Scientist: The target is 6-carboxy-5,6,7,8-tetrahydropterin synthase from a Rickettsiales bacterium.

Target sequence: MVSKFSDTQNTNDKLTLILFKTYFFESAHYMPAFSKKHSYGNIHGHTFEITVFVKGKKNPSKGWVMDFKKIDAIVNPLIRKIDHKLLNDVKGLENPTSENIAIWFWKNIKKKIPNLKEIEINRPRVGGCSYSE

Starting minibinder: SELRRLASADGVVAYVQVERMRKAGERVTDGDLEELVRGLRADMRRDYPDLSAAEEADVVADFLRRARQ

Here is the predicted structure of the unmutated complex.
Amino acid sequence: MVSKFSDTQNTNDKLTLILFKTYFFESAHYMPAFSKKHSYGNIHGHTFEITVFVKGKKNPSKGWVMDFKKIDAIVNPLIRKIDHKLLNDVKGLENPTSENIAIWFWKNIKKKIPNLKEIEINRPRVGGCSYSE
Amino acid sequence: SELRRLASADGVVAYVQVERMRKAGERVTDGDLEELVRGLRADMRRDYPDLSAAEEADVVADFLRRARQ
Repeated sequence: MVSKFSDTQNTNDKLTLILFKTYFFESAHYMPAFSKKHSYGNIHGHTFEITVFVKGKKNPSKGWVMDFKKIDAIVNPLIRKIDHKLLNDVKGLENPTSENIAIWFWKNIKKKIPNLKEIEINRPRVGGCSYSE
Repeated sequence: SELRRLASADGVVAYVQVERMRKAGERVTDGDLEELVRGLRADMRRDYPDLSAAEEADVVADFLRRARQ
């Protein structure tokens, strides 16, 4: 009986979990590959959802994988660089497809969150892109 | 509301026009803002025909507040 409870607690401390949080921003963009005769070649806007997935083990004393405020401190400055902006003017987003936006977030977050598992970009009613390595 | 949140994207397009004018050294006049508001309302009516008048007005108010900062 004692060994069973001890084994259960050890198993809980070894569990791998995936935390996630969704952030929202509104940005304008155009697709440089298209002429202004095409709608994609003209400036237009979308609501974007970015979801950050962090994989890790539960901290034994705090009971969490990671403080959401630490994720916010990394992601919110990136949101501020692009929210209410023309994405094409942002370094690294000169061709701002959903794919390139996902990769841009990954590169900027992965440096500070090595356990980053996935970035998901979604444009409600349009579609999205999931990126992981 | 979902439509209200989505319509904010049209407001951003209008605001980007203001930022581009200021970056070019242009003064943004009240007349310029009125033209941008007319375009913004037209865009929202095209893109979100079920958006309520109150929600449309809120998007316009948010644009003007940002543009006048």

Colleague: All structures and binding effects here are computed predictions, not measurements.

Scientist: The first candidate is V12A/E19Q, in the binder's first helix. V12 rests against the target's E26, S27 and H84, while E19 has no steady partner. What happens?

Colleague: The pair is predicted to strengthen binding and becomes the working design. A12 keeps target E26 and H84, and Q19 grazes H84 and K85. Binder Y15 gains H84 and V16 gains A28, though R5 loses its salt bridge to target E49. The smaller alanine may let the helix settle closer.

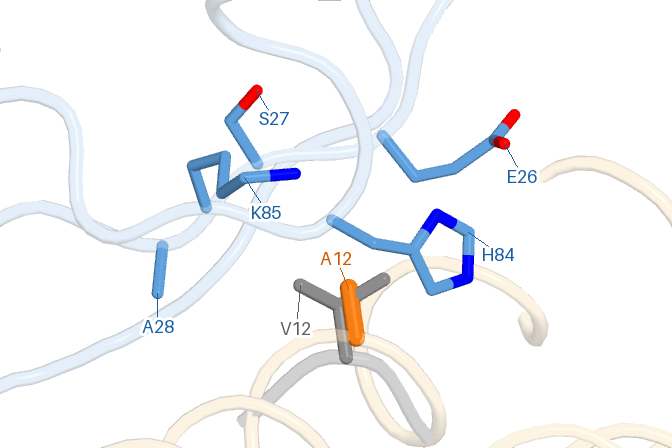
V12A, with the old side chain gray, the new one orange, and target E26, S27 and H84 among the blue residues. The close-ups each come from a single predicted structure, whose polar contacts are dashed; the text goes by what most predictions agree on, which may be fewer bonds.

Scientist: What about E2Y/A12E? Binder E2 forms a salt bridge with target R125, and A12 touches E26 and H84.

Colleague: Predicted binding weakens sharply, and no reliable pose emerges. Tyrosine cannot replace the charge pairing, and glutamate at 12 might be repelled by target E26.

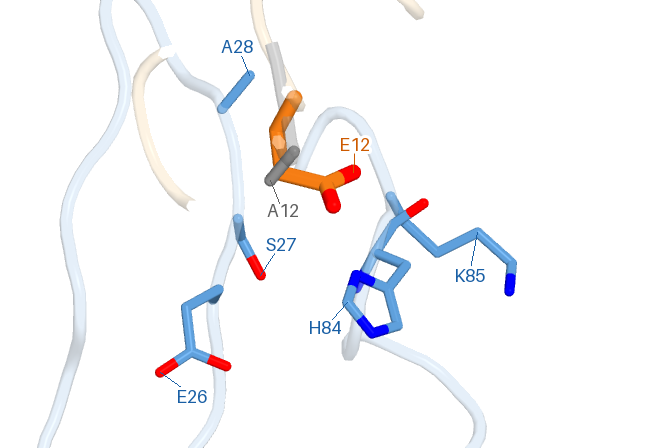
A12E beside target E26, S27 and H84.

Scientist: And A9N/R20W? Binder A9 lies against target G45 and H46, and R20 brushes I43.

Colleague: This is predicted to weaken binding greatly, leaving the binder's placement uncertain. Alanine against a glycine suggests a close approach with little room for asparagine, though the tryptophan could also be responsible.

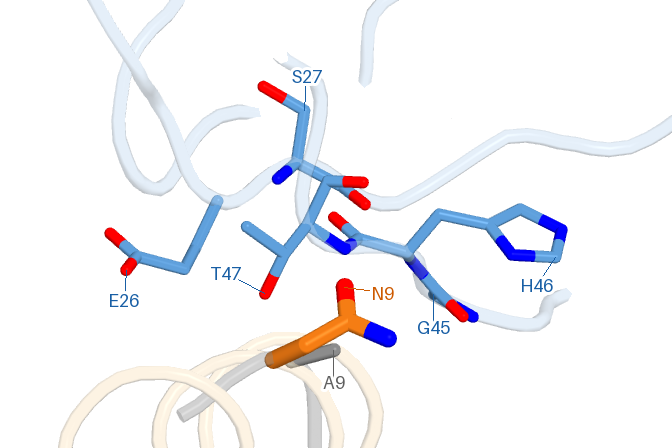
A9N with target G45, H46 and T47.

Scientist: In L3W/V13W, binder L3 starts out grazing target R125, and V13 sits against H44. How do tryptophans fare?

Colleague: They are predicted to weaken binding considerably. W3 rests on R125, and W13 contacts I43 and H44, hydrogen bonding to I43's backbone. But binder R5, L6 and A9 lose packing against target T47, R125 and G45, respectively. The bulky rings may lever the helix out of position.

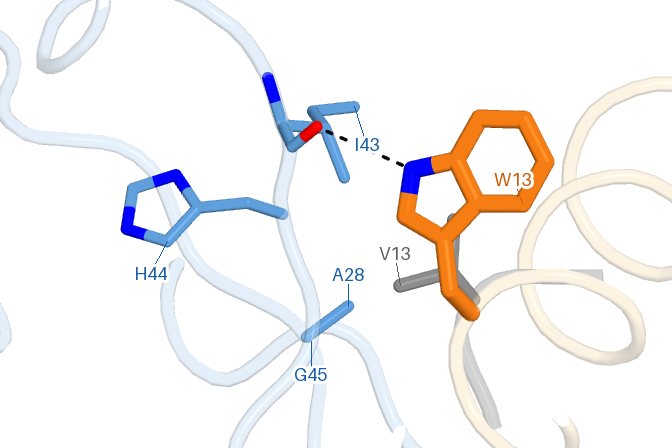
V13W near target I43, H44 and G45.

Scientist: Take L6H/S8N. Binder L6 nestles against target P124 and R125, and S8 meets E26.

Colleague: Binding is predicted to weaken. N8 still meets E26, but H6 keeps only P124, and binder E2's salt bridge to R125 disappears. Leucine probably suits the proline ring and the arginine's hydrocarbon stem better than histidine does.

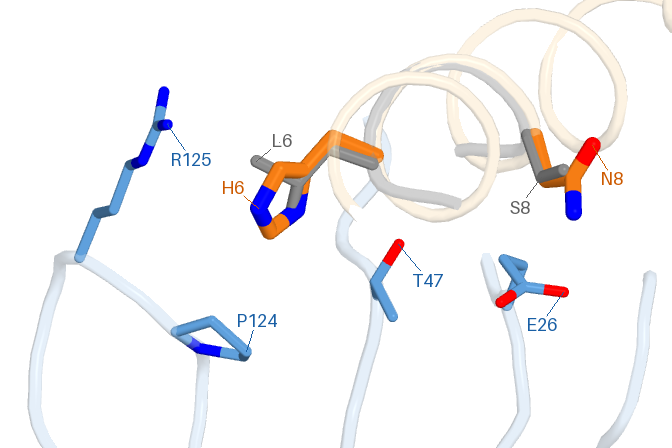
L6H/S8N with target E26, P124 and R125.

Scientist: How about Y15V/Q19A? Binder Y15 leans on target H84, and Q19 only skims H84 and K85.

Colleague: These are predicted to strengthen binding, so both carry into the working design. V15 still touches H84, while A19 has no lasting contact. Binder A12 picks up target S27, and R66, in the third helix, trades its hydrogen bond to H84 for a salt bridge with D83. Trimming may ease crowding around H84, though neither mutation can be credited alone.

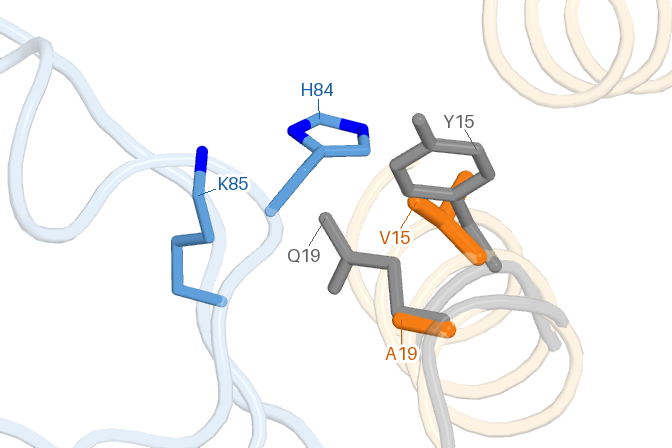
Y15V/Q19A beside target H84 and K85.

Scientist: Then S8Y/A12N? Binder S8 contacts target E26, and A12 now fits against E26, S27 and H84.

Colleague: The prediction is much weaker binding, with no dependable pose. Both side chains grow beside target E26, so they may leave the helix too little room to lie on that strand.

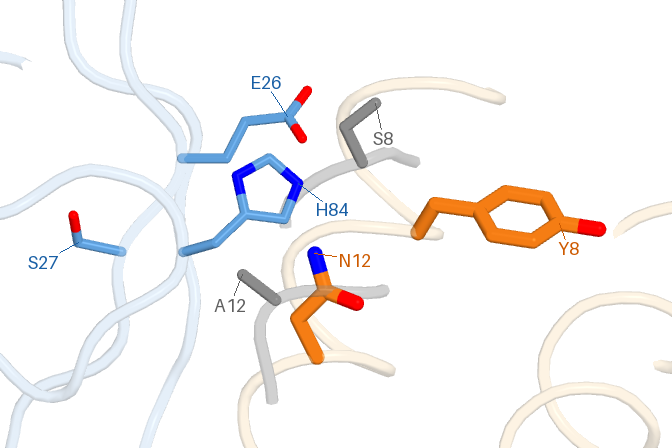
S8Y/A12N with target E26, S27 and H84.

Scientist: What does K23R/R66Y do? Binder K23 has no steady contact, while R66 pairs with target D83 and leans on H84.

Colleague: It is predicted to weaken binding. R23 gains a salt bridge to target D89, and Y66 keeps H84 and hydrogen bonds to D83. A neutral hydroxyl may be a poorer partner for that aspartate than arginine is.

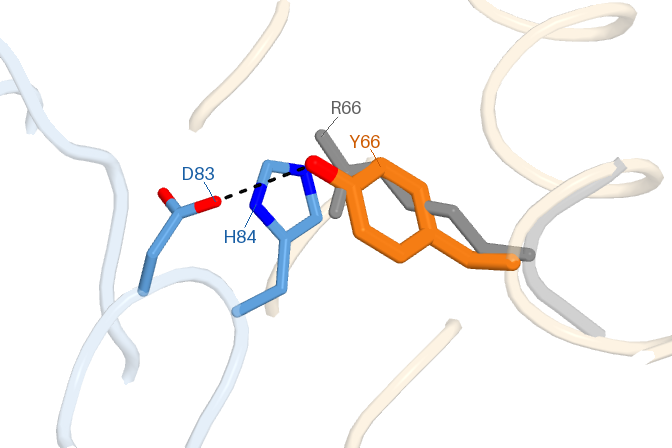
R66Y next to target D83 and H84.

Scientist: Consider S8M/D62P. Binder S8 touches target E26, and D62, in the third helix, just reaches H84.

Colleague: Predicted binding falls steeply. M8 still touches E26 and P62 has no steady partner, so the contacts explain little. Proline lacks the backbone NH a helix needs and might disturb the segment carrying binder R66.

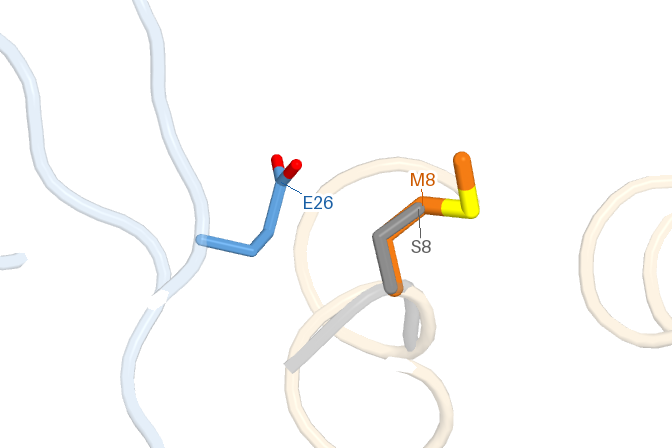
S8M beside target E26.

Scientist: And E2R/V16K? Binder E2 pairs with target R125, while V16 tucks against A28, K85 and L86.

Colleague: Binding is predicted to be far weaker, and the binder finds no convincing position. Arginine at 2 would face a like charge, and lysine at 16 would bring charge into a largely nonpolar patch beside target K85. Either could be costly.

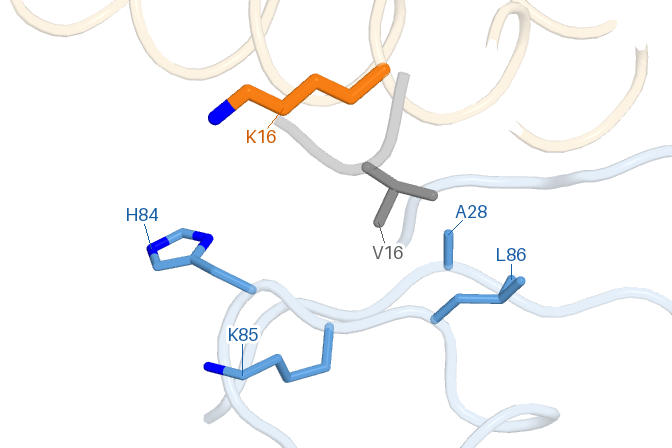
V16K with target A28, K85 and L86.

Scientist: What of D62H/R66G? Binder D62 skims target H84, and R66 engages both D83 and H84.

Colleague: A large weakening of binding is predicted. H62 still only skims H84, and G66 holds nothing steadily. Losing arginine's charge and packing is the likely cause, and glycine may also loosen the helix.

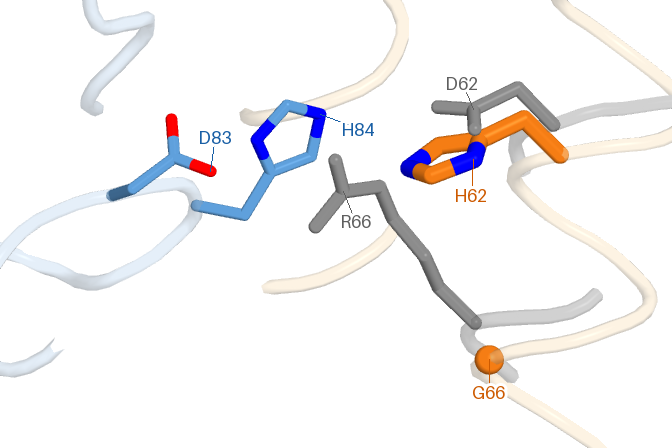
D62H/R66G near target D83 and H84.

Scientist: Next is A12T/R20Y. Binder A12 sits against target E26, S27 and H84, and R20 now rests on I43.

Colleague: This pair is predicted to weaken binding substantially. T12 keeps those neighbors and adds a hydrogen bond to H84, while Y20 moves to target L86 and hydrogen bonds to D89. However, binder V16 loses A28, and R66 loses its salt bridge to D83. The new bonds may come at the expense of the overall fit.

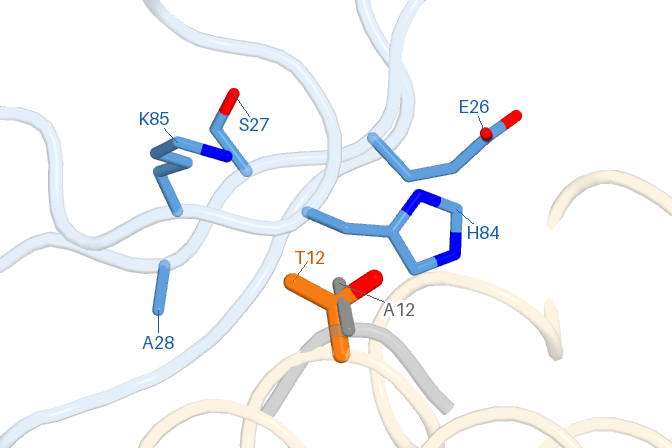
A12T among target E26, S27, A28 and H84.

Scientist: With A12L/R20A, the same binder positions change, one facing target E26, S27 and H84, the other I43. What follows?

Colleague: Much weaker binding is predicted, without a trustworthy pose. Leucine is uncharged, so size may be the difficulty at 12, although alanine at 20 also removes the reach toward I43.

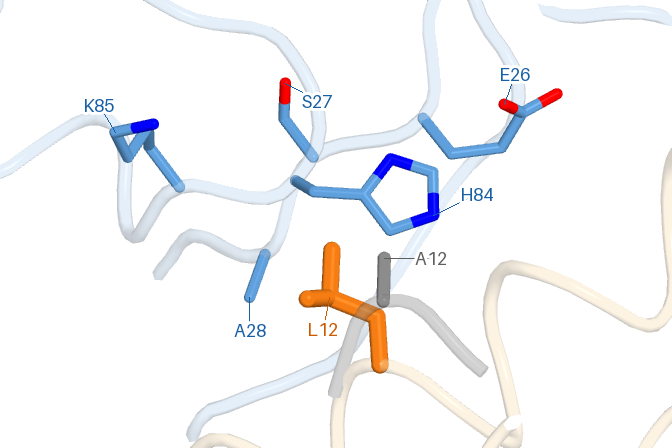
A12L with target E26, S27 and H84.

Scientist: How does R5I/L6W fare? Binder R5 lies on target F24 and T47, L6 lies on P124 and R125, and both form backbone hydrogen bonds with T47.

Colleague: It is predicted to weaken binding markedly. I5 keeps the hydrogen bond but loses the packing. W6 touches T47, P124 and R125 but loses its hydrogen bond, and binder E2's salt bridge breaks. Isoleucine may be too short to cover F24, and tryptophan too broad beside R125.

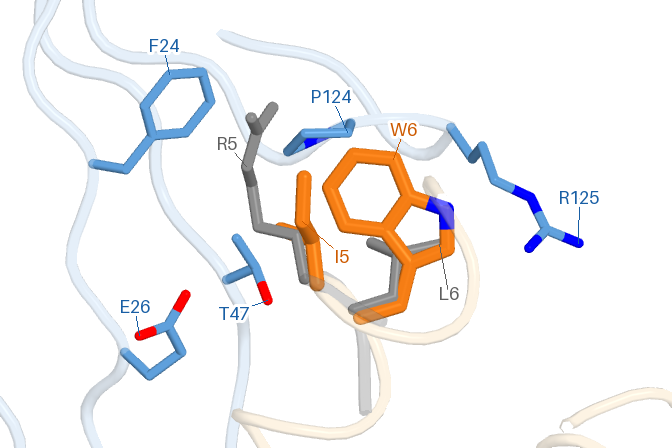
R5I/L6W with target F24, T47, P124 and R125.

Scientist: And L6Q/A9Q? Binder L6 contacts target T47, P124 and R125, while A9 meets G45 and H46.

Colleague: Here predicted binding drops a long way. Q6 retains only R125. Q9 keeps its neighbors and hydrogen bonds to target T47's backbone, but binder R5 and Q6 no longer bond to T47. The longer side chain at 9 may displace the helix's first turns.

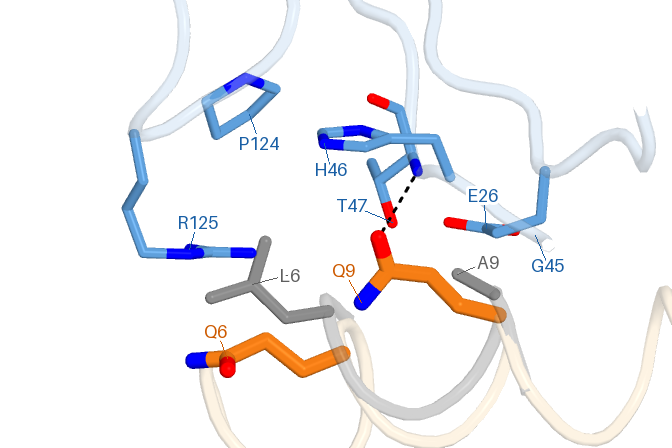
L6Q/A9Q near target G45, H46, T47 and P124.

Scientist: What about L3Y/A9M? Binder L3 lightly touches target R125, and A9 lies against G45 and H46.

Colleague: These are predicted to weaken binding severely. Y3 has no steady partner, M9 extends to target T47, and binder L6 loses P124. With asparagine and glutamine also in weaker candidates, position 9 seems short of space whatever the polarity.

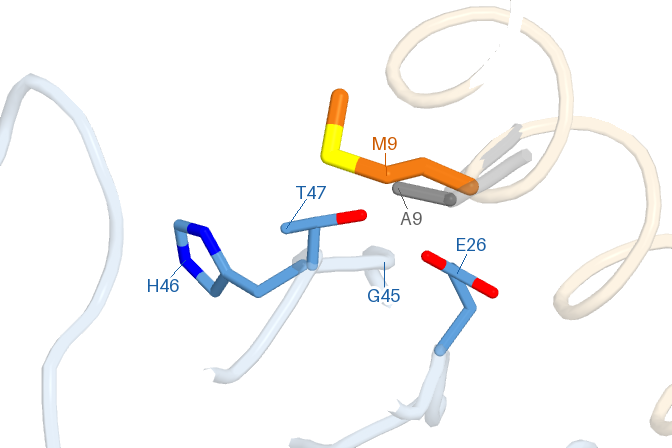
A9M beside target G45, H46 and T47.

Scientist: And V16I/R20P? Binder V16 fits against target A28, K85 and L86, and R20 against I43.

Colleague: The pair is predicted to weaken binding greatly, and no pose is well defined. Proline probably disrupts the main binding helix, so this says little about isoleucine's modest extra bulk.

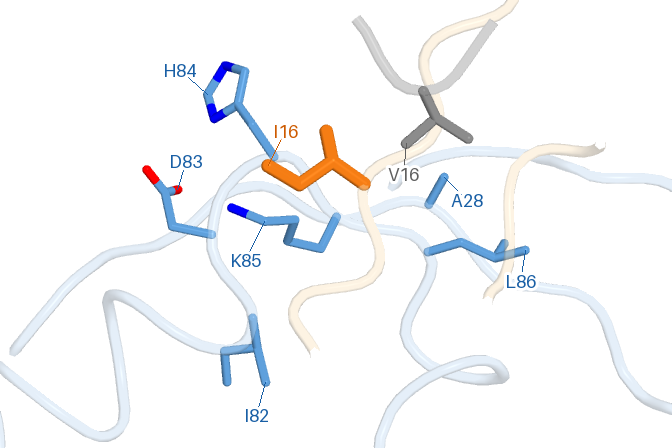
V16I laid onto the earlier design's pose, with target A28, K85 and L86.

Scientist: Which design comes out best overall?

Colleague: The working design from the sixth candidate, carrying V12A/Y15V/E19A relative to the start. It has a confidently modelled interface and is predicted to bind far more strongly than the starting design.

Final sequence: SELRRLASADGAVAVVQVARMRKAGERVTDGDLEELVRGLRADMRRDYPDLSAAEEADVVADFLRRARQ

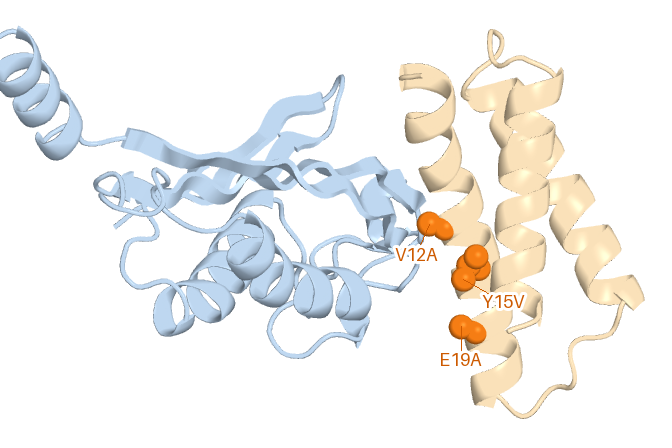
The final complex, with the target pale blue, the binder pale orange, and side chains that differ from the start as orange spheres.

Scientist: So what does this target want from a binder?

Colleague: The mutations come in pairs, so individual preferences are inferences. The predictions favor a helix lying close to the target's strands, with small residues at the center: binder S8 against E26, A9 against G45 and H46, and A12 against E26, S27 and H84. Modest nonpolar side chains surround them, with binder L6 on P124 and R125, V13 on H44, V15 on H84, and V16 on A28, K85 and L86.

At the edges, they favor long or charged side chains: binder E2 pairing with target R125, R66 pairing with D83, R5 covering F24 and T47, and R20 reaching I43. They disfavor extra bulk at binder positions 8, 9 and 12, large rings at 6 and 13, like charges facing each other, prolines within the helices, and new hydrogen bonds gained at the cost of existing packing.